# Redesigning a nanobody against an ice-binding protein

An isoleucine stood out on one strand of the target, an ice-binding protein, as a large hydrophobic side chain in a site rich in threonine, glycine and alanine. A nanobody was modelled against this site and altered in successive trials, each made on the best design so far, called the incumbent. All structures and outcomes here were computed, and none was measured in an experiment.

Target sequence: MLSHSVLSLGSLLLALNFHGADSATTPLVDENPRPVVLLGTAGDFAILTKTGVTTTGVTDVTGDMGTSPIAAAALTGFSLTIDSTNTFSLSTHVTGKLFAASYTSPTPSKMTTAISDLVTACKDAAGRVNPDVLDLGAGTIDGLTLAPGLYKWGSSVDFTKLTFKGKDLAQGADPVWILQVTGDLIVGAGAIVTLTNGALAKNIFWQVAGSTTLHTTAAMKGIILCAKSIVFQTGSSLNGKALAQTAVTLDATTIKDVKDATIVKV

Starting nanobody: QWQLVESGGGLVQAGGSLRLSCTASGFTISTFDMGWYRQTAGNEREWVAFITNDGRADYADSVKGRFTISRDNAKNTVYLQMNSLKPEDTAVYYCAAFDRKTLEFSWGQGTPVTVSS

Predicted complex (target, then binder):
Amino acid sequence: MLSHSVLSLGSLLLALNFHGADSATTPLVDENPRPVVLLGTAGDFAILTKTGVTTTGVTDVTGDMGTSPIAAAALTGFSLTIDSTNTFSLSTHVTGKLFAASYTSPTPSKMTTAISDLVTACKDAAGRVNPDVLDLGAGTIDGLTLAPGLYKWGSSVDFTKLTFKGKDLAQGADPVWILQVTGDLIVGAGAIVTLTNGALAKNIFWQVAGSTTLHTTAAMKGIILCAKSIVFQTGSSLNGKALAQTAVTLDATTIKDVKDATIVKV
Amino acid sequence: QWQLVESGGGLVQAGGSLRLSCTASGFTISTFDMGWYRQTAGNEREWVAFITNDGRADYADSVKGRFTISRDNAKNTVYLQMNSLKPEDTAVYYCAAFDRKTLEFSWGQGTPVTVSS
Repeated sequence: MLSHSVLSLGSLLLALNFHGADSATTPLVDENPRPVVLLGTAGDFAILTKTGVTTTGVTDVTGDMGTSPIAAAALTGFSLTIDSTNTFSLSTHVTGKLFAASYTSPTPSKMTTAISDLVTACKDAAGRVNPDVLDLGAGTIDGLTLAPGLYKWGSSVDFTKLTFKGKDLAQGADPVWILQVTGDLIVGAGAIVTLTNGALAKNIFWQVAGSTTLHTTAAMKGIILCAKSIVFQTGSSLNGKALAQTAVTLDATTIKDVKDATIVKV
Repeated sequence: QWQLVESGGGLVQAGGSLRLSCTASGFTISTFDMGWYRQTAGNEREWVAFITNDGRADYADSVKGRFTISRDNAKNTVYLQMNSLKPEDTAVYYCAAFDRKTLEFSWGQGTPVTVSS
């Protein structure tokens, strides 16, 4: 796998094999990027749920959110102001639009399509086979540095510090992480996620078969595809998407959506 | 230029108290969530306390009931009152500012605290 350039053959391999500052185990064997999980129209949302979104405290969401098939009454704590078209609402807690299945056409079909696309994305992410890494840390991954690839845990996963370190891939390819969690995802209090060397939050996909909890002040990054609920405890944050097949709960939470970023040549 | 400067660390006997301060310059903390982290040699930085921009505070279980975080936006300063100190509280204490607009952390240089038995 030394085909791409005359990068000093010893320098990179030595850094990975002999001189890595990280204690984490990272795969060196998969030089092919995994394809991103295509979100379809679910990708238009910072928050997407089937059974509602509830907020308390000073929550600030940048991006659109929606819920279906439940009605707008399940968007709780936002003090909604419906638009004159009756197709979306606004809230002082949200820089963006709030959609629900109970609003006027075309919103019901928009939301049905977005939820169908969420279910499809969850199945795609869960169905990826031949993981590069199995059961890393027995589910406790505090302080680890993850190389791009497909990770699978047969358990829950917890951490309070995690680094995603990218990699130069075939000319211009962005690194991708797909993280299959069979149990719950537990992002511990005060947690910090660090992105280095070309890692982008839009290319980190957490497929969670259980529930997800971001504990007090946890600062998370990535796209969360959750089969159950996502709970944001006090002061927690996400740079990414919270896409849940049940509900999302917010408490003094900050969420900033991720969209296709302009590539900036360094 | 943006800076966070911690002060108030030092050597203290077990059972004693210290008050840490963190003053920001180059920006105002009023829209930031503020926190304290600590680190011992060979270990990851550990969250200690957090206070939201509107004053809601929370604490790690290991310090709950003994430590109190507060903020004084007029003085651009956050405090950590540490009571009933134990030898396991020995660490370098870092002030952190979390920008809700960028989701980025800014860190101070740290202030060492040593609790002798």

Residues are numbered sequentially along each chain, not by an antibody scheme. At the start, the isoleucine, target Ile192, lay against binder Tyr37, Phe105 and Trp107. In the binder's framework, Trp47 covered target Ala189, Gly190, Thr216 and Thr217, while Glu44 paired with target Lys161. The binding loops CDR2 and CDR3 supplied further contacts.

1. Once Arg56 was changed to Ile in CDR2, the nanobody became a weaker binder in the prediction. Arginine had formed a salt bridge with target Asp251, whereas isoleucine only grazed target Thr234. A short hydrocarbon side chain cannot pair with a carboxylate, which probably accounted for the loss. The starting design remained the incumbent.

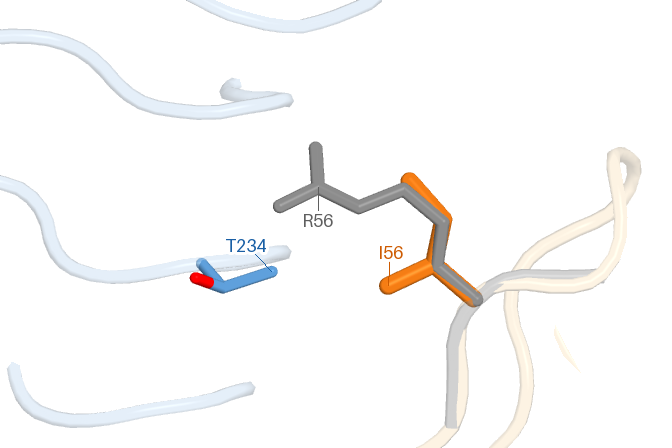
Arg56 to Ile near target Thr234, with the old binder laid onto the new pose, the old side chain in gray, the new one in orange and the target in blue. The close-ups each come from a single predicted structure, whose polar contacts are dashed; the text follows the consensus of the predictions, so the two can differ.

2. The model indicated that changing Arg100 to Val in CDR3 greatly weakened the interface. Arginine had made hydrogen bonds to target Thr254 and the backbone of target Val58, and the variant could not be placed reliably on the target. Valine has neither the reach nor the side-chain donors for those bonds, a likely reason for the result. Arg100 stayed.

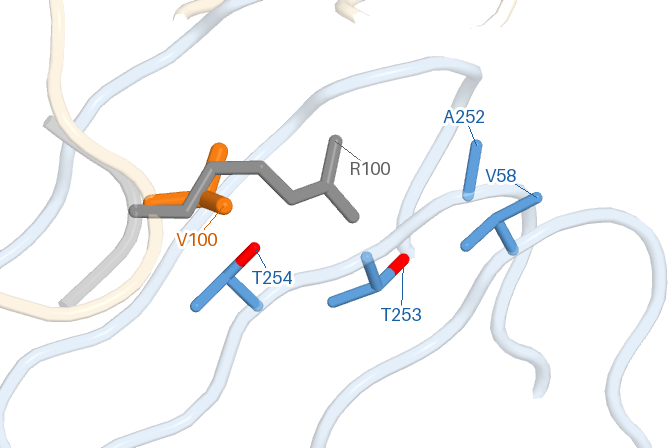
Arg100 to Val, with the variant laid onto the earlier pose beside target Val58, Ala252, Thr253 and Thr254.

3. Modelling suggested that, upon changing Arg56 to Tyr, the binder lost much of its affinity. No dependable pose emerged, and the change was dropped. Like isoleucine, tyrosine lacks the charge for a salt bridge with target Asp251. Its rigid ring may also have been harder to accommodate, although there were no contacts to confirm this.

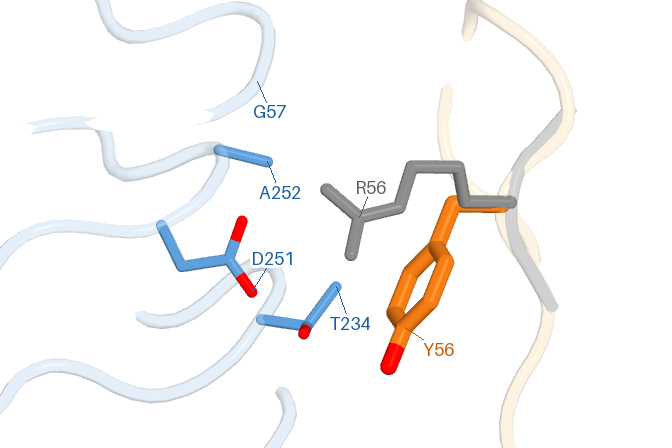
Arg56 to Tyr, with the variant laid onto the earlier pose beside target Gly57, Thr234, Asp251 and Ala252.

4. With Lys101 changed to Arg in CDR3, the nanobody was predicted to bind about as before. Lysine had only brushed target Lys256, while arginine formed a hydrogen bond to it through its own backbone. Binder Arg100 also gained a hydrogen bond to the backbone of target Ala252. The extra bonds brought no clear advantage to this charge-preserving change, so Lys101 was retained.

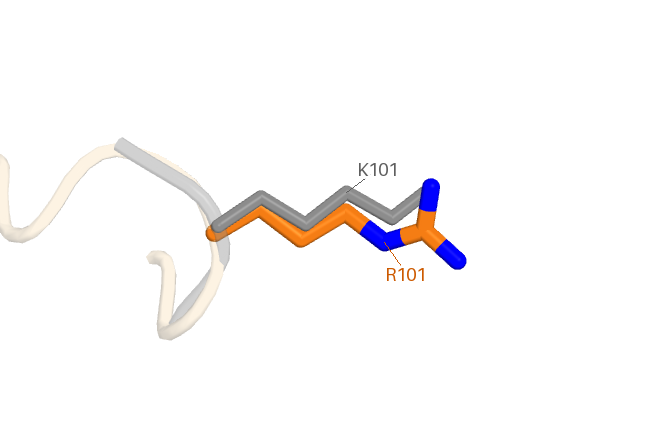
Lys101 to Arg, with no target residue close enough to be drawn.

5. The Leu103 to Val variant was expected to bind more avidly than the incumbent. In CDR3, leucine had rested against target Asn239, Thr254 and Lys256. Valine kept the contacts with Asn239 and Lys256 but gave up Thr254, which binder Phe98 now touched. The shorter side chain may have left room for that ring to settle against the strand. This variant became the incumbent.

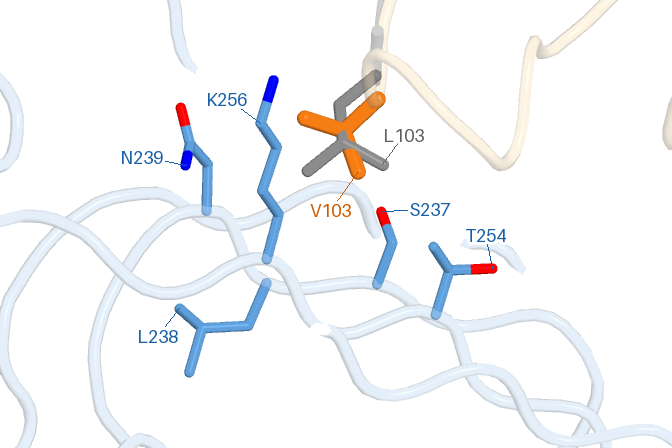
Leu103 to Val beside target Ser237, Leu238, Asn239, Thr254 and Lys256.

6. The computed effect of changing Phe50 to His together with Arg100 to Lys was strongly unfavorable. Phe50 had lain against target Thr217 and Gly235. In this incumbent, Arg100 had bonded to the backbone of target Val58, formed a salt bridge with target Asp60 and touched target Thr254. The variant had no credible docked position and was discarded. Lysine keeps the charge but lacks arginine's broad hydrogen-bonding group, and histidine is more polar than phenylalanine, so either change or both could have been responsible.

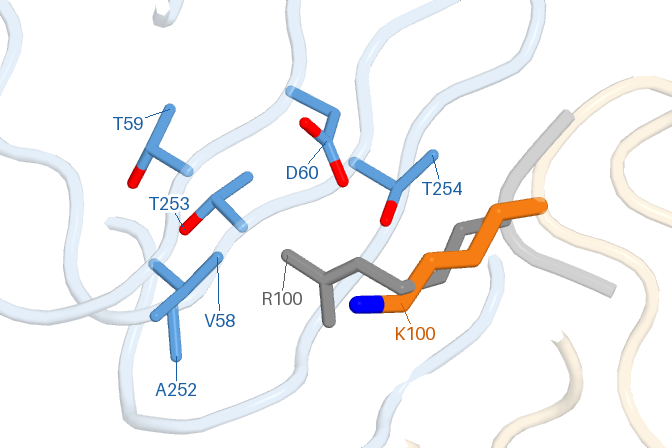
Arg100 to Lys beside target Val58, Thr59, Asp60, Ala252, Thr253 and Thr254.

7. Once Phe50 was changed to Gln and Phe105 to Leu, the nanobody became a far weaker binder in the model. The first ring had covered target Thr217 and Gly235, and the second target Ile192 and Ala219. Without them, the binder's placement was uncertain. Losing broad nonpolar surfaces was a plausible cause, but the trial could not apportion the loss between the positions. Both phenylalanines stayed.

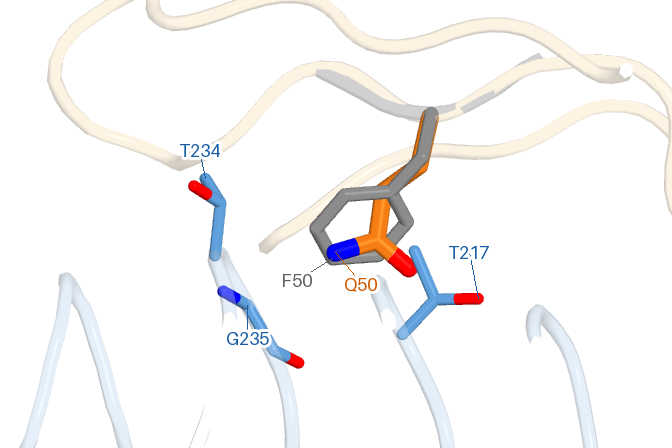
Phe50 to Gln, with the variant laid onto the earlier pose beside target Thr217, Thr234 and Gly235.

8. According to the model, changing Phe98 to Ser severely weakened the interface. This CDR3 ring had spanned target Ser237 and Thr254, and the serine variant found no convincing pose. A polar residue might seem a natural partner for serine and threonine, but they also present carbon surfaces, which a large ring probably covered better. The change was rejected.

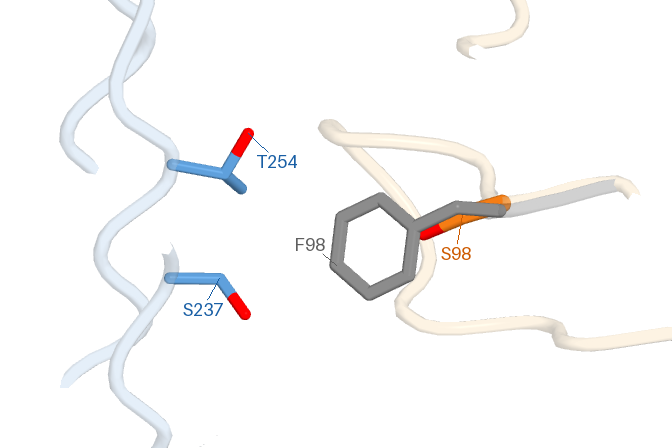
Phe98 to Ser, with the variant laid onto the earlier pose beside target Ser237 and Thr254.

9. Modelling suggested that the binder gained affinity when Asn53 was changed to Arg in CDR2. Asparagine had scarcely reached target Val58, whereas the longer, positively charged arginine formed a salt bridge with target Asp60. Binder Arg100 also gained a hydrogen bond to target Thr254. The benefit probably came from giving a nearly idle position a charged partner, and Arg53 joined Val103 in the incumbent.

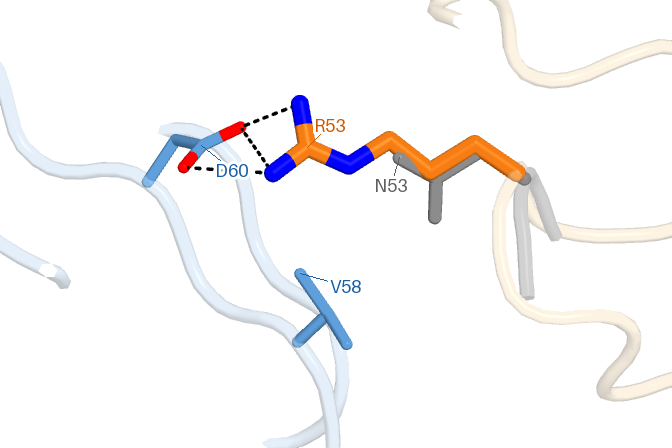
Asn53 to Arg beside target Val58 and Asp60.

10. With Lys101 changed to Asp, the nanobody was predicted to bind less readily. Both residues made a backbone hydrogen bond to target Lys256, so the contacts did not explain the difference. A negative charge may simply have suited this position less well, which would fit the similar showing of lysine and arginine. Lys101 was kept.

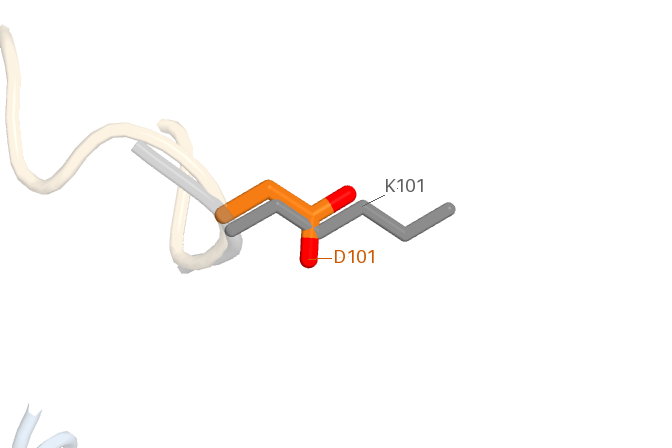
Lys101 to Asp, with no target residue near enough to be shown.

11. The Val103 to Leu variant was expected to bind less avidly than the incumbent. Leucine recovered its contact with target Thr254, but binder Phe98 lost its own, and binder Arg100 lost its hydrogen bond to the backbone of target Ala252. This reversal of trial 5 supported the idea that leucine crowded its neighbors in CDR3. Val103 remained.

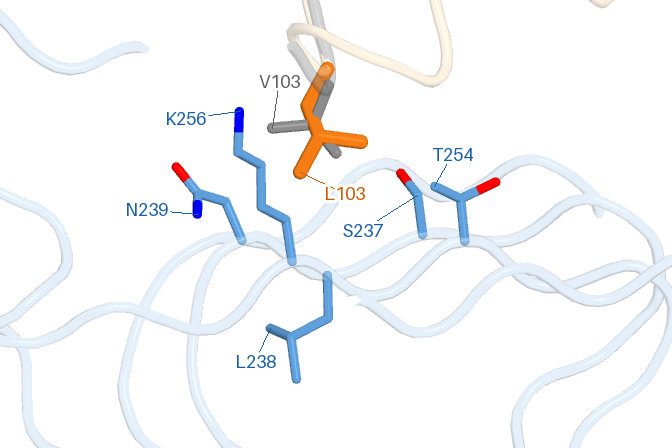
Val103 to Leu beside target Ser237, Leu238, Asn239, Thr254 and Lys256.

12. The predicted effect of Phe105 to Met on binding was unfavorable. Phenylalanine had sat against target Ile192 and Ala219, while methionine made no lasting contact. Binder Tyr37 gained a hydrogen bond to the backbone of target Gly190, but binder Arg56 lost contact with target Thr234, and binder Arg100 lost its bond to target Thr254. A flexible hydrophobic chain apparently could not stand in for the flat ring, and Phe105 stayed.

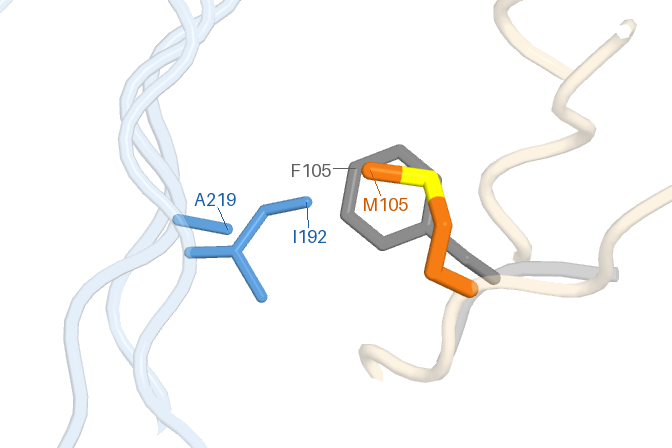
Phe105 to Met beside target Ile192 and Ala219.

13. Once Asp54 was changed to Ile in CDR2, the nanobody became a much weaker binder in the prediction. Both side chains lay against target Val58, and binder Glu104 even gained a salt bridge with target Lys221. The contacts therefore left the large loss unexplained. Aspartate often supports tight turns that isoleucine fits poorly, so loop shape was one possible cause. The incumbent was unchanged.

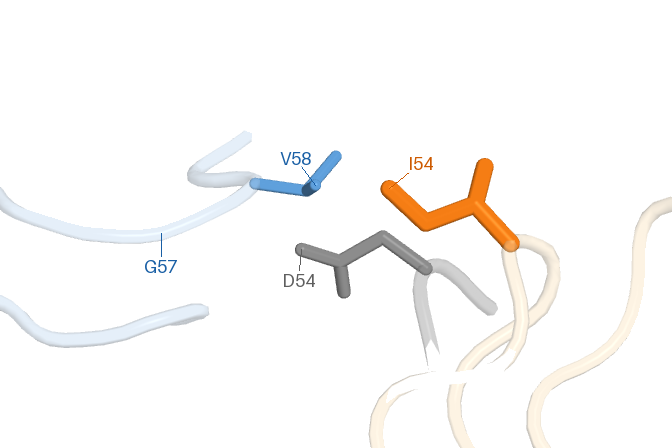
Asp54 to Ile beside target Gly57 and Val58.

14. The model indicated that Phe98 to Gly greatly weakened the interface. Glycine left no side chain to cover target Ser237 and Thr254, and the variant could not be positioned with confidence. Together with the serine result, this suggested that the position needed bulk, although added loop flexibility may also have mattered. Phe98 was retained.

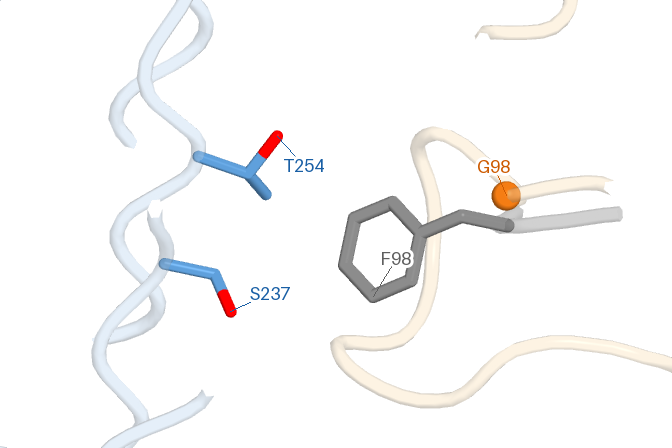
Phe98 to Gly beside target Ser237 and Thr254.

15. Modelling suggested that, upon changing Arg100 to His, the binder lost a great deal of affinity. On the target, arginine had bonded to the backbones of Val58 and Ala252, paired with Asp60, and both touched and hydrogen-bonded to Thr254. Histidine kept only the Thr254 interactions. The pose shifted, and binder Arg53 came to lie against target Val58 and bond to its backbone. Shorter and mostly uncharged, histidine probably could not span the same partners, and the change was dropped.

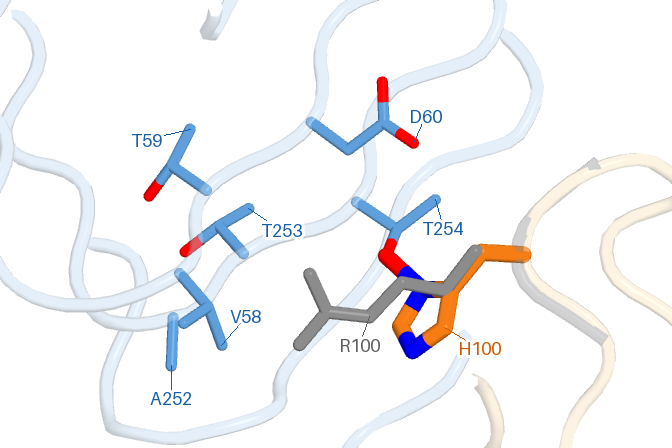
Arg100 to His beside target Val58, Thr59, Asp60, Ala252, Thr253 and Thr254.

16. With Thr52 changed to Ile and Asp58 to Leu in CDR2, the nanobody was predicted to bind more readily. Binder position 52 stayed peripheral, grazing target Thr234, Gly235 and Ala252 before, and target Val58, Gly235 and Ala252 afterward. Binder Asp58 had touched and hydrogen-bonded to target Thr216, whereas leucine gave up the bond and spread across target Thr216, Thr217 and Thr234. Threonine methyl groups can suit a nonpolar partner, which may explain the gain, but neither change was tested alone. Both entered the incumbent.

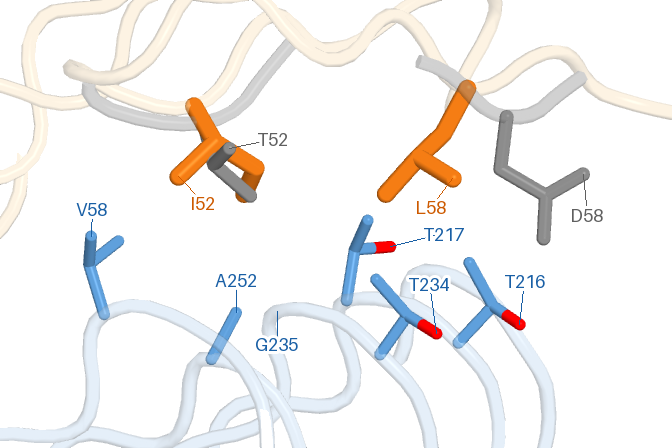
Binder Asp58 to Leu and Thr52 to Ile beside target Val58, Thr216, Thr217, Thr234, Gly235 and Ala252.

17. The Val103 to Tyr variant was expected to bind far less avidly than the incumbent. Tyrosine kept valine's contacts with target Asn239 and Lys256 and added target Ser237, Leu238 and Thr254. The wider contact did not itself explain the loss, but tyrosine, like leucine, reached onto Thr254 and may have crowded that part of the interface. Val103 stayed.

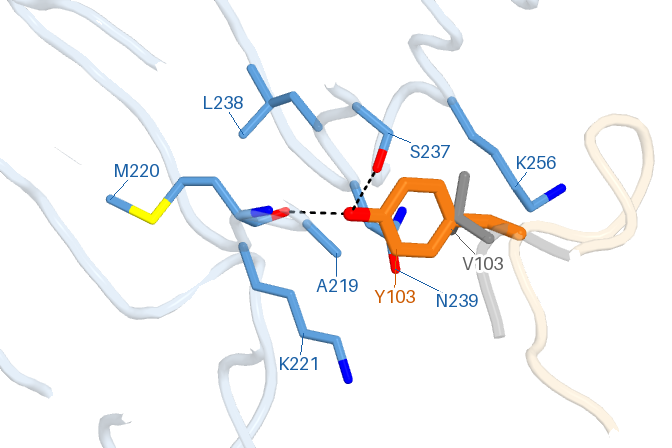
Val103 to Tyr beside target Ala219, Met220, Lys221, Ser237, Leu238, Asn239 and Lys256.

The best design came from trial 16 and carried Thr52 to Ile, Asn53 to Arg, Asp58 to Leu and Leu103 to Val. It was predicted to bind far better than the starting nanobody, and its interface was modelled with confidence.

Final nanobody: QWQLVESGGGLVQAGGSLRLSCTASGFTISTFDMGWYRQTAGNEREWVAFIIRDGRALYADSVKGRFTISRDNAKNTVYLQMNSLKPEDTAVYYCAAFDRKTVEFSWGQGTPVTVSS

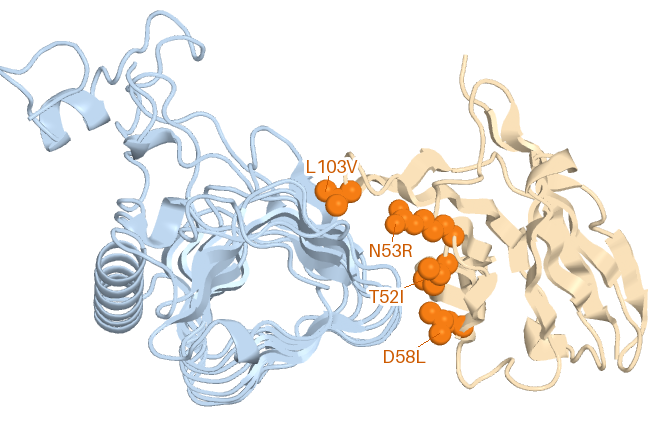
The whole final complex, with the target in pale blue, the binder in pale orange and the side chains that differ from the start as orange spheres.

The predictions favored a binder that met the target's aspartates with arginines: Arg53 and Arg100 at target Asp60, and Arg56 at target Asp251. Arg100 also bonded to the target's backbone and to its Thr254. Aromatic rings were preferred at binder position 98, over target Ser237 and Thr254, and at position 105, over target Ile192 and Ala219. Binder Tyr37, Trp47 and Trp107 added aromatic contacts but were never varied, and Phe50 was changed only alongside other residues. Compact valine suited binder position 103, and the nonpolar pair Ile52 and Leu58 was favored, with the leucine lying across the target's threonines.

The predictions argued against replacing binder Arg56 or Arg100, removing the rings at 98 or 105, enlarging position 103, or placing aspartate at 101 or isoleucine at 54. Extra contacts alone were a poor guide, since the modelled target appeared to prefer side chains that reached their own partners while leaving room for their neighbors.